Engineer: The target is an antibiotic biosynthesis monooxygenase from Actinomycetes: MFAVTRLRVPEDDVPAFTAAVDALLAALAARPGHRGGDVGRCVDDPALWALVTRWDGVGAYRRALSAAEVKIAGAPVWVHALDEPGVYDPI

The starting nanobody, numbered sequentially along its chain, is: QVQLVESGGGLVQAGDSLRVSCAGSGFHFRNSNMGWFRQAPGKEREFVASISYTGLTAYADSVRGRFTISRDNAESMMYLQMNSLKPEDTAVYYCAAVVLEERGRDERKVDLYWGQGTQVTVSS

A model of the two together, with the target as the first chain:
Amino acid sequence: MFAVTRLRVPEDDVPAFTAAVDALLAALAARPGHRGGDVGRCVDDPALWALVTRWDGVGAYRRALSAAEVKIAGAPVWVHALDEPGVYDPI
Amino acid sequence: QVQLVESGGGLVQAGDSLRVSCAGSGFHFRNSNMGWFRQAPGKEREFVASISYTGLTAYADSVRGRFTISRDNAESMMYLQMNSLKPEDTAVYYCAAVVLEERGRDERKVDLYWGQGTQVTVSS
């Protein structure tokens, strides 16, 4: 499965955001069932970002989000997240 | 030898303020993301607040506007100022540090450390 989180980040916040998302990706990569992750900035709208992570299953993803090191690293990232569904079953 | 030592817990009345502290040693404090968690009797440990090594803060909804997390990198200290305390805030408060070590370009190690906890009790 993969998870997609879209985020809206003001230009003034970008340096702190990129440091925070780097720490979050490192914390997620250490969790069981992690298969990859990437973050990108939208070409057509520079305030819009996407965080994509891949996992063995929804359970692995949910357990990773519950880990304290992921909560600490993720909190300053998720404050920018859009309120939308983000968990996908690949075809 | 990573150590985190909390202090400043105690018994207070509803509406009071209290500041808890966390002293860190044995790691690069200024490069570590840190946070506070709490655990009430019969409940799971829950996130309270975090502060990144760049100073960016975040809070659980239940404490936003009442609690303030801060850090002093020179003294290797993290603080949680708790204002307008409620009986629901009664818990053991734990300091946590996330230490990120790079082992080359493609390898990073993430280590999580906990303090022993400090008891905060808020009476009606």

Analyst: All structures and binding changes here are computed, with nothing measured in the lab.

Engineer: Estimate whether T54M/L112Y improves, impairs or maintains binding.

Analyst: It is predicted to impair it severely. In the binder, Thr54 of CDR2 grazes the target's Ala16 and Ala19, while Leu112 of CDR3 rests on its Ala68 and Glu69. With both enlarged, no reliable pose emerges. Crowding is plausible, but neither swap can be singled out.

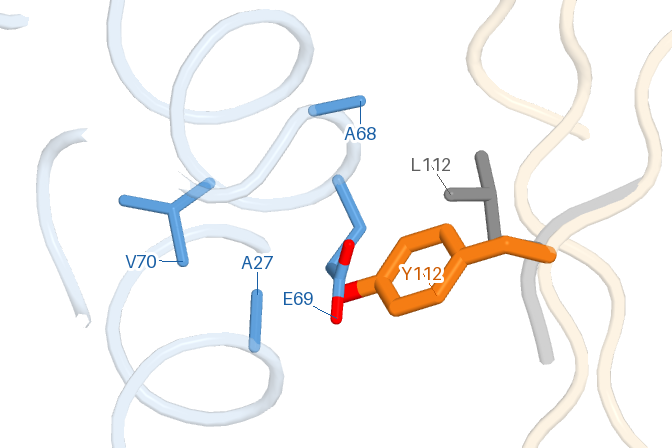
L112Y is overlaid on the parent's pose near Ala27, Ala68, Glu69 and Val70, with the old side chain gray, the new orange and target residues blue. The close-ups each come from a single predicted structure, whose polar contacts are dashed; a bond that most other predictions lack is treated as absent in the text.

Engineer: How would T54I alone change the interaction?

Analyst: It would weaken it, by prediction. Isoleucine settles against the target's Ala16, which threonine only brushes, so closer contact brings no benefit. Losing the hydroxyl may matter.

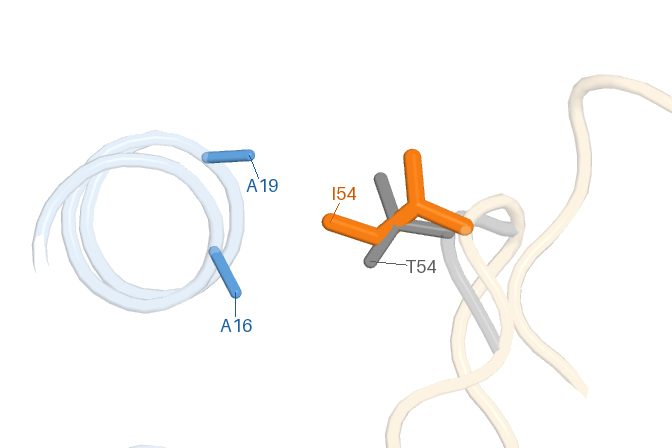
T54I is shown beside the target's Ala16 and Ala19.

Engineer: Does E107R, in CDR3, damage the interface?

Analyst: Yes, predicted binding suffers. Neither glutamate nor arginine holds a steady target contact. The binder's Leu100 even gains the target's Ala23, and its Arg108 gains Ala26, so contacts don't explain this charge reversal's cost.

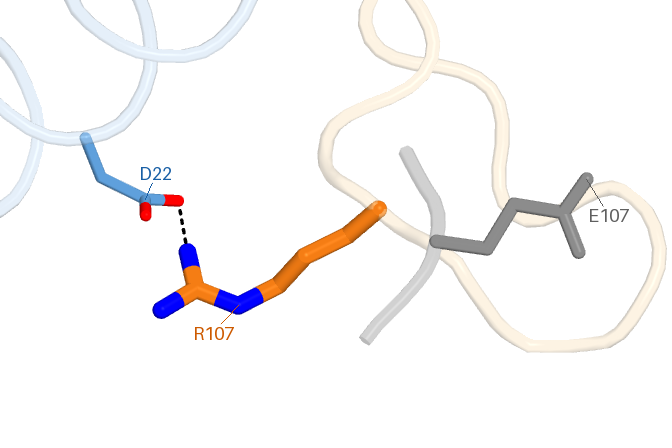
E107R appears with the target's Asp22, the parent overlaid on the new pose.

Engineer: Is binding preserved, improved or reduced following L100I?

Analyst: Greatly improved in the prediction, and this design becomes the parent. At this CDR3 position, leucine lies against the target's Ala26, whereas isoleucine meets Ala23. Branching nearer the backbone may fit this alanine-rich helix better.

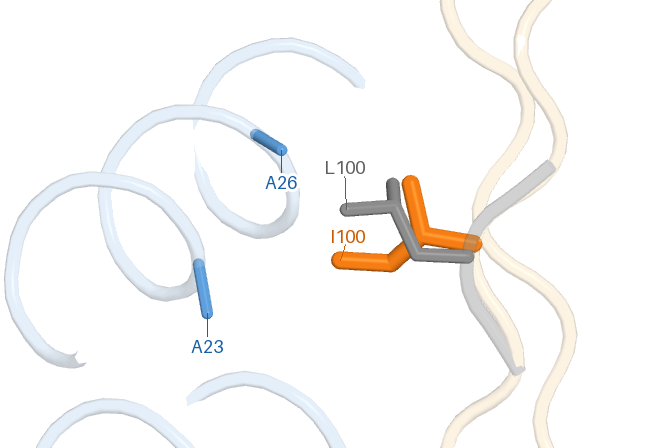
L100I is shown with the target's Ala23 and Ala26.

Engineer: Does V110W improve affinity?

Analyst: No, predicted affinity drops sharply. The binder's Val110, in CDR3, nestles among the target's Ala26, Ala27, Ala30 and Glu69. Tryptophan yields no dependable pose, suggesting that its double ring exceeds the space between these helices.

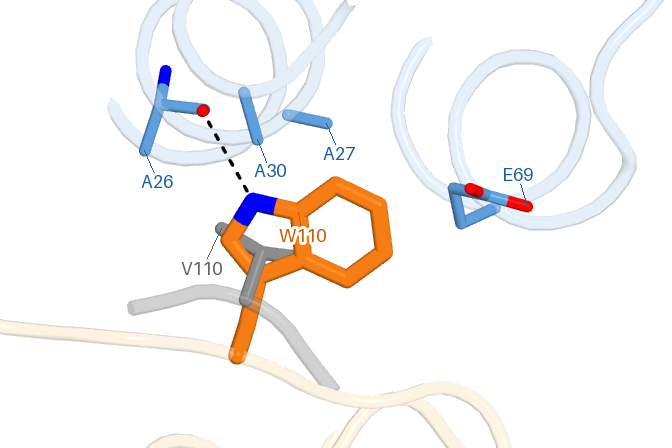
V110W is drawn with the target's Ala26, Ala27, Ala30 and Glu69.

Engineer: What is your estimate for A58G, in CDR2?

Analyst: It likely improves binding, and joins the parent. Alanine presses on the target's Ala75; glycine only skims Ala75, Pro76 and Val79. The binder's Leu56 loses its contact with Pro76, and its Leu112 with Glu69, but its Ser50 gains a hydrogen bond to the backbone of the target's Ile72. Removing a methyl may let this strand settle closer.

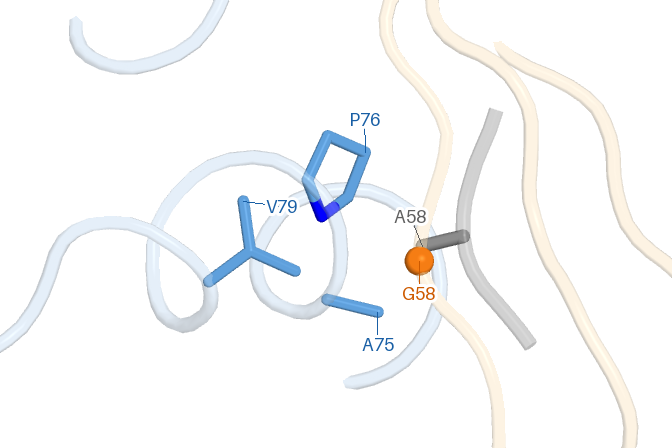
A58G is shown near the target's Ala75, Pro76 and Val79.

Engineer: How would N33R, in CDR1, affect the interaction?

Analyst: It is expected to weaken it. Asparagine lightly touches the target's Ala23, Ile72 and Ala73, while arginine leans on Ala23. A long, charged side chain probably suits this nonpolar patch poorly.

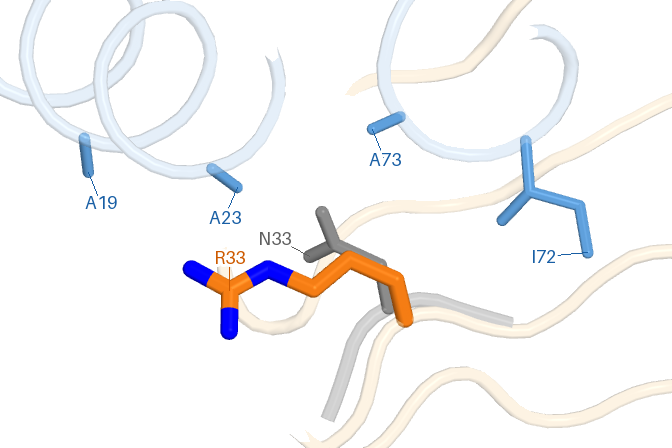
N33R appears with the target's Ala19, Ala23, Ile72 and Ala73.

Engineer: Does M34L, next door, harm the interface?

Analyst: No, predicted binding holds about level, and the parent stays. Both side chains merely graze the target's Ile72. This position usually faces the nanobody's core, where either hydrophobic residue could serve.

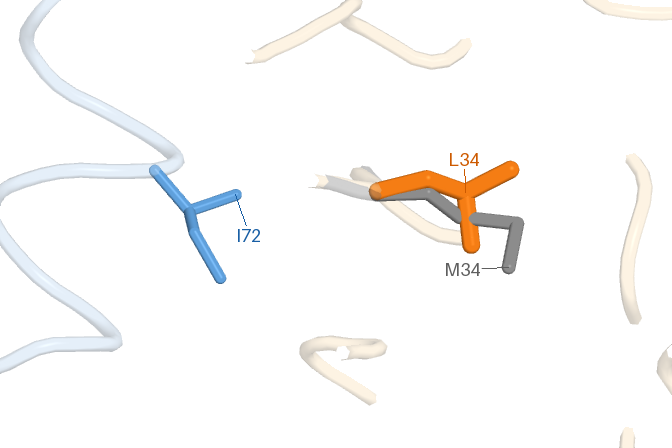
M34L is shown with the target's Ile72.

Engineer: Is binding preserved, improved or reduced with V110T/L112F?

Analyst: Greatly reduced, as modelled. Phenylalanine sits against the target's Ala68, Glu69 and Ile72, which leucine only brushes, and the binder's Leu56 regains Pro76. But threonine keeps none of valine's steady contacts with the target's Ala26, Ala27 and Glu69. The binder's Ile100 also loses Ala23, and its Arg108 loses a salt bridge to Asp22. The hydroxyl, the ring or both may unsettle CDR3.

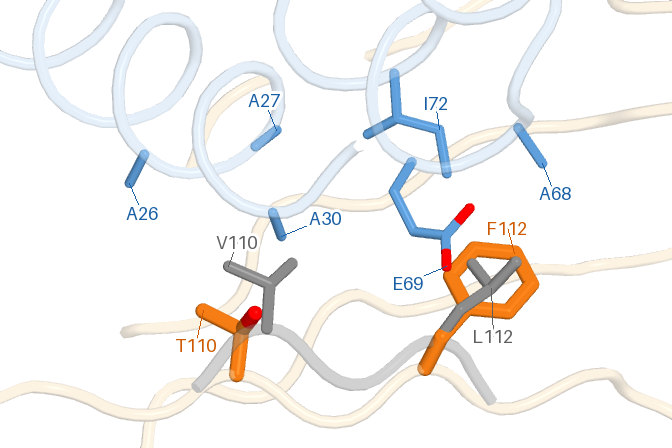
V110T/L112F is drawn with the target's Ala26, Ala27, Ala30, Ala68, Glu69 and Ile72.

Engineer: Does G58F raise affinity?

Analyst: No, computed affinity falls steeply. Glycine lies just within reach of the target's Ala75, Pro76 and Val79, and phenylalanine leaves no convincing pose. Since glycine also beats alanine, there seems to be very little room here.

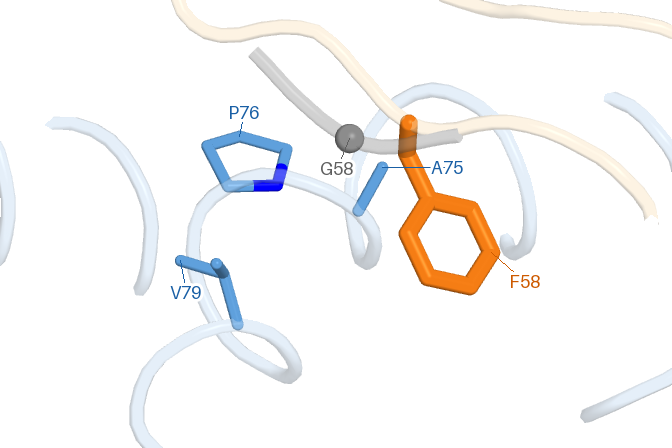
G58F is shown beside the target's Ala75, Pro76 and Val79.

Engineer: Estimate the effect of S50Y/L56M, both in CDR2.

Analyst: It likely impairs binding heavily. The binder's Ser50 touches and hydrogen-bonds to the target's Ile72, while its Leu56 rests on Ala16. The new design has no trustworthy pose. Tyrosine could disrupt serine's close fit, though methionine's share is unknown.

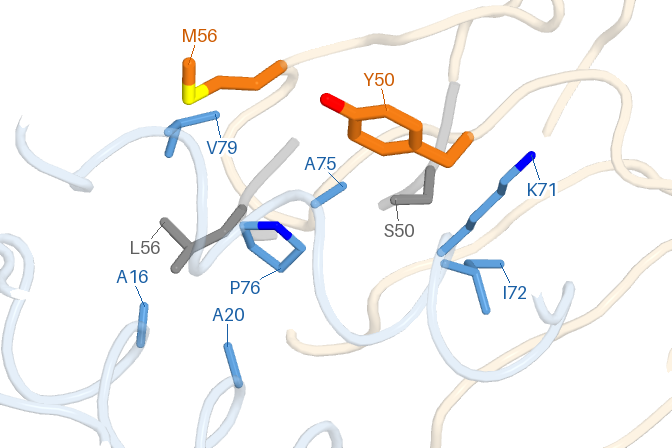
S50Y/L56M appears with target residues including Ala16, Ile72 and Pro76.

Engineer: How would G35Y, in CDR1, change the interaction?

Analyst: It would weaken it greatly, according to the prediction. Glycine scarcely meets the target's Ile72; tyrosine presses on Ile72 and Pro76, and the pose shifts. The binder's Phe47, Leu56 and Leu112 gain contacts with Pro76, Pro15 and Glu69, respectively. However, its framework residues Phe37 and Phe47 both lose the target's Lys71, and Phe37 loses Ala68. The ring seems to fill space that the target's helix needs.

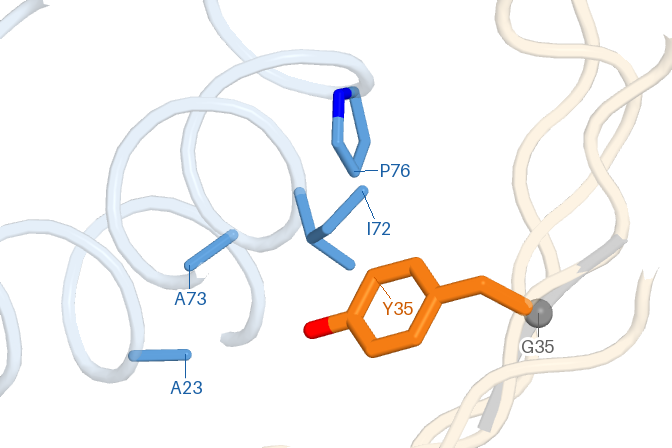
G35Y is shown with the target's Ala23, Ile72, Ala73 and Pro76, the parent overlaid on the new pose.

Engineer: Does L56Q damage the interface?

Analyst: No, binding likely holds, and the parent is unchanged. Glutamine rests on the target's Ala16 as leucine does, although the binder's Thr54 loses contact with that alanine. The site may be exposed enough to accept a polar tip.

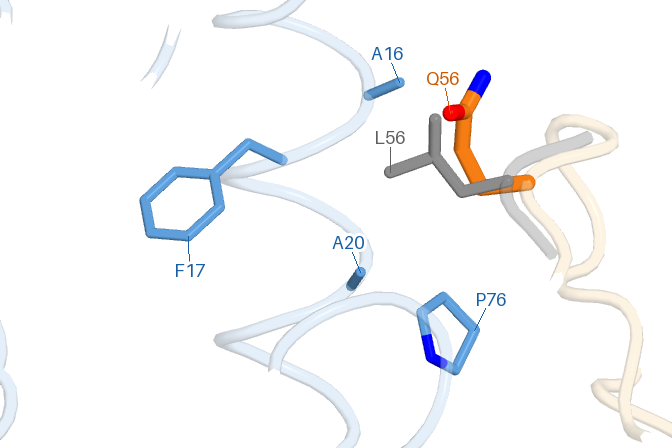
L56Q is drawn with the target's Ala16, Phe17, Ala20 and Pro76.

Engineer: Is binding preserved, improved or reduced after R108D?

Analyst: Predicted binding is sharply reduced. This CDR3 arginine forms a salt bridge with the target's Asp22, whereas aspartate just grazes Ala26. The binder's Leu56 picks up Pro76, but that apparently cannot offset trading an attractive charge for a repulsive one.

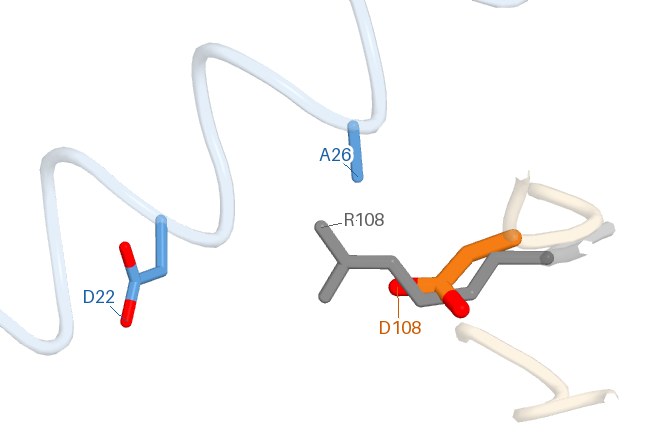
R108D is shown with the target's Asp22 and Ala26.

Engineer: Does N33I/T57P improve affinity?

Analyst: Yes, predicted affinity improves, and both swaps enter the parent. Isoleucine turns asparagine's light touches into packing against the target's Ala23, Ile72 and Ala73. Proline, in CDR2, skims Pro76 and Val79 like threonine, but no longer Ala75. The binder's Phe47 gains Ile72, its Ser52 gains Pro76, its Tyr53 moves from Ala19 to Ala23, and its Thr54 leaves Ala16. Better nonpolar fit and a stiffer CDR2 could each contribute; the credit cannot be divided.

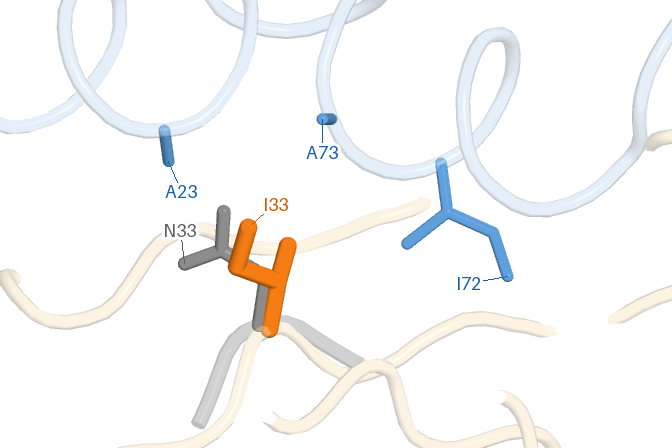
N33I appears with the target's Ala23, Ile72 and Ala73.

Engineer: What is your estimate for I33L?

Analyst: It likely maintains binding, so the parent keeps isoleucine. Leucine retains the target's Ala23 and Ala73 but gives up Ile72, and the binder's Val110 loses Ala26 and Ala27. Either aliphatic shape appears acceptable despite those losses.

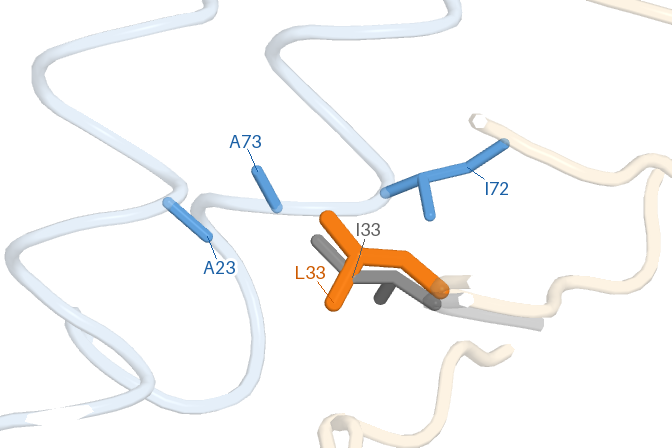
I33L is shown with the target's Ala23, Ile72 and Ala73.

Engineer: Which design is best overall?

Analyst: The one carrying N33I/T57P/A58G/L100I, with a confidently modelled interface and far better predicted binding than the start: QVQLVESGGGLVQAGDSLRVSCAGSGFHFRNSIMGWFRQAPGKEREFVASISYTGLPGYADSVRGRFTISRDNAESMMYLQMNSLKPEDTAVYYCAAVVIEERGRDERKVDLYWGQGTQVTVSS

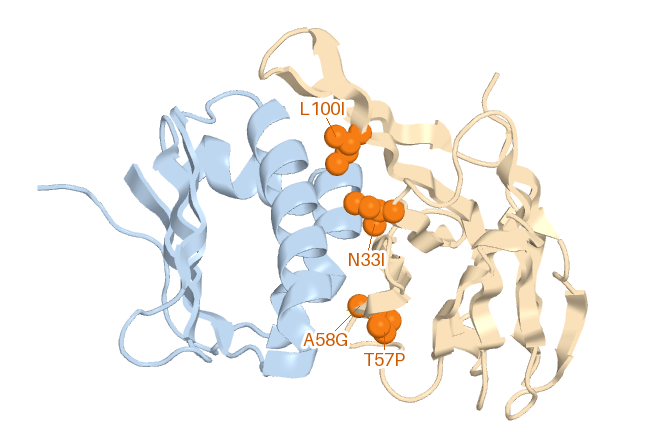
The final complex has the target in pale blue and the binder in pale orange, with side chains that differ from the start as orange spheres.

Engineer: What does this target want from a binder?

Analyst: The predictions favor a close, largely nonpolar fit to its alanine-rich helices. That means isoleucine at binder position 100 against the target's Ala23 and Ala26, isoleucine or leucine at 33 over Ala23 and Ala73, and valine at 110 beside Ala26, Ala27, Ala30 and Glu69. The binder's Arg108 supplies the positive charge for the target's Asp22.

Around the target's Ile72, the binder's Phe37, Phe47 and Val98 provide packing, with Trp114 on nearby Ala68, though none of these is varied. Small binder residues are favored along that helix: glycine at 35 and 58, and the hydrogen-bonding serine at 50. Pro57 is supported only alongside Ile33, while 34 tolerates leucine and 56 glutamine.

The predictions argue against aromatic rings at 35, 58 and 110, arginine at 33 or 107, isoleucine at 54 and aspartate at 108. Rings at 50 and 112 are also suspect, but appear only in paired swaps. An added contact is no guarantee of better predicted binding, especially when established ones are displaced.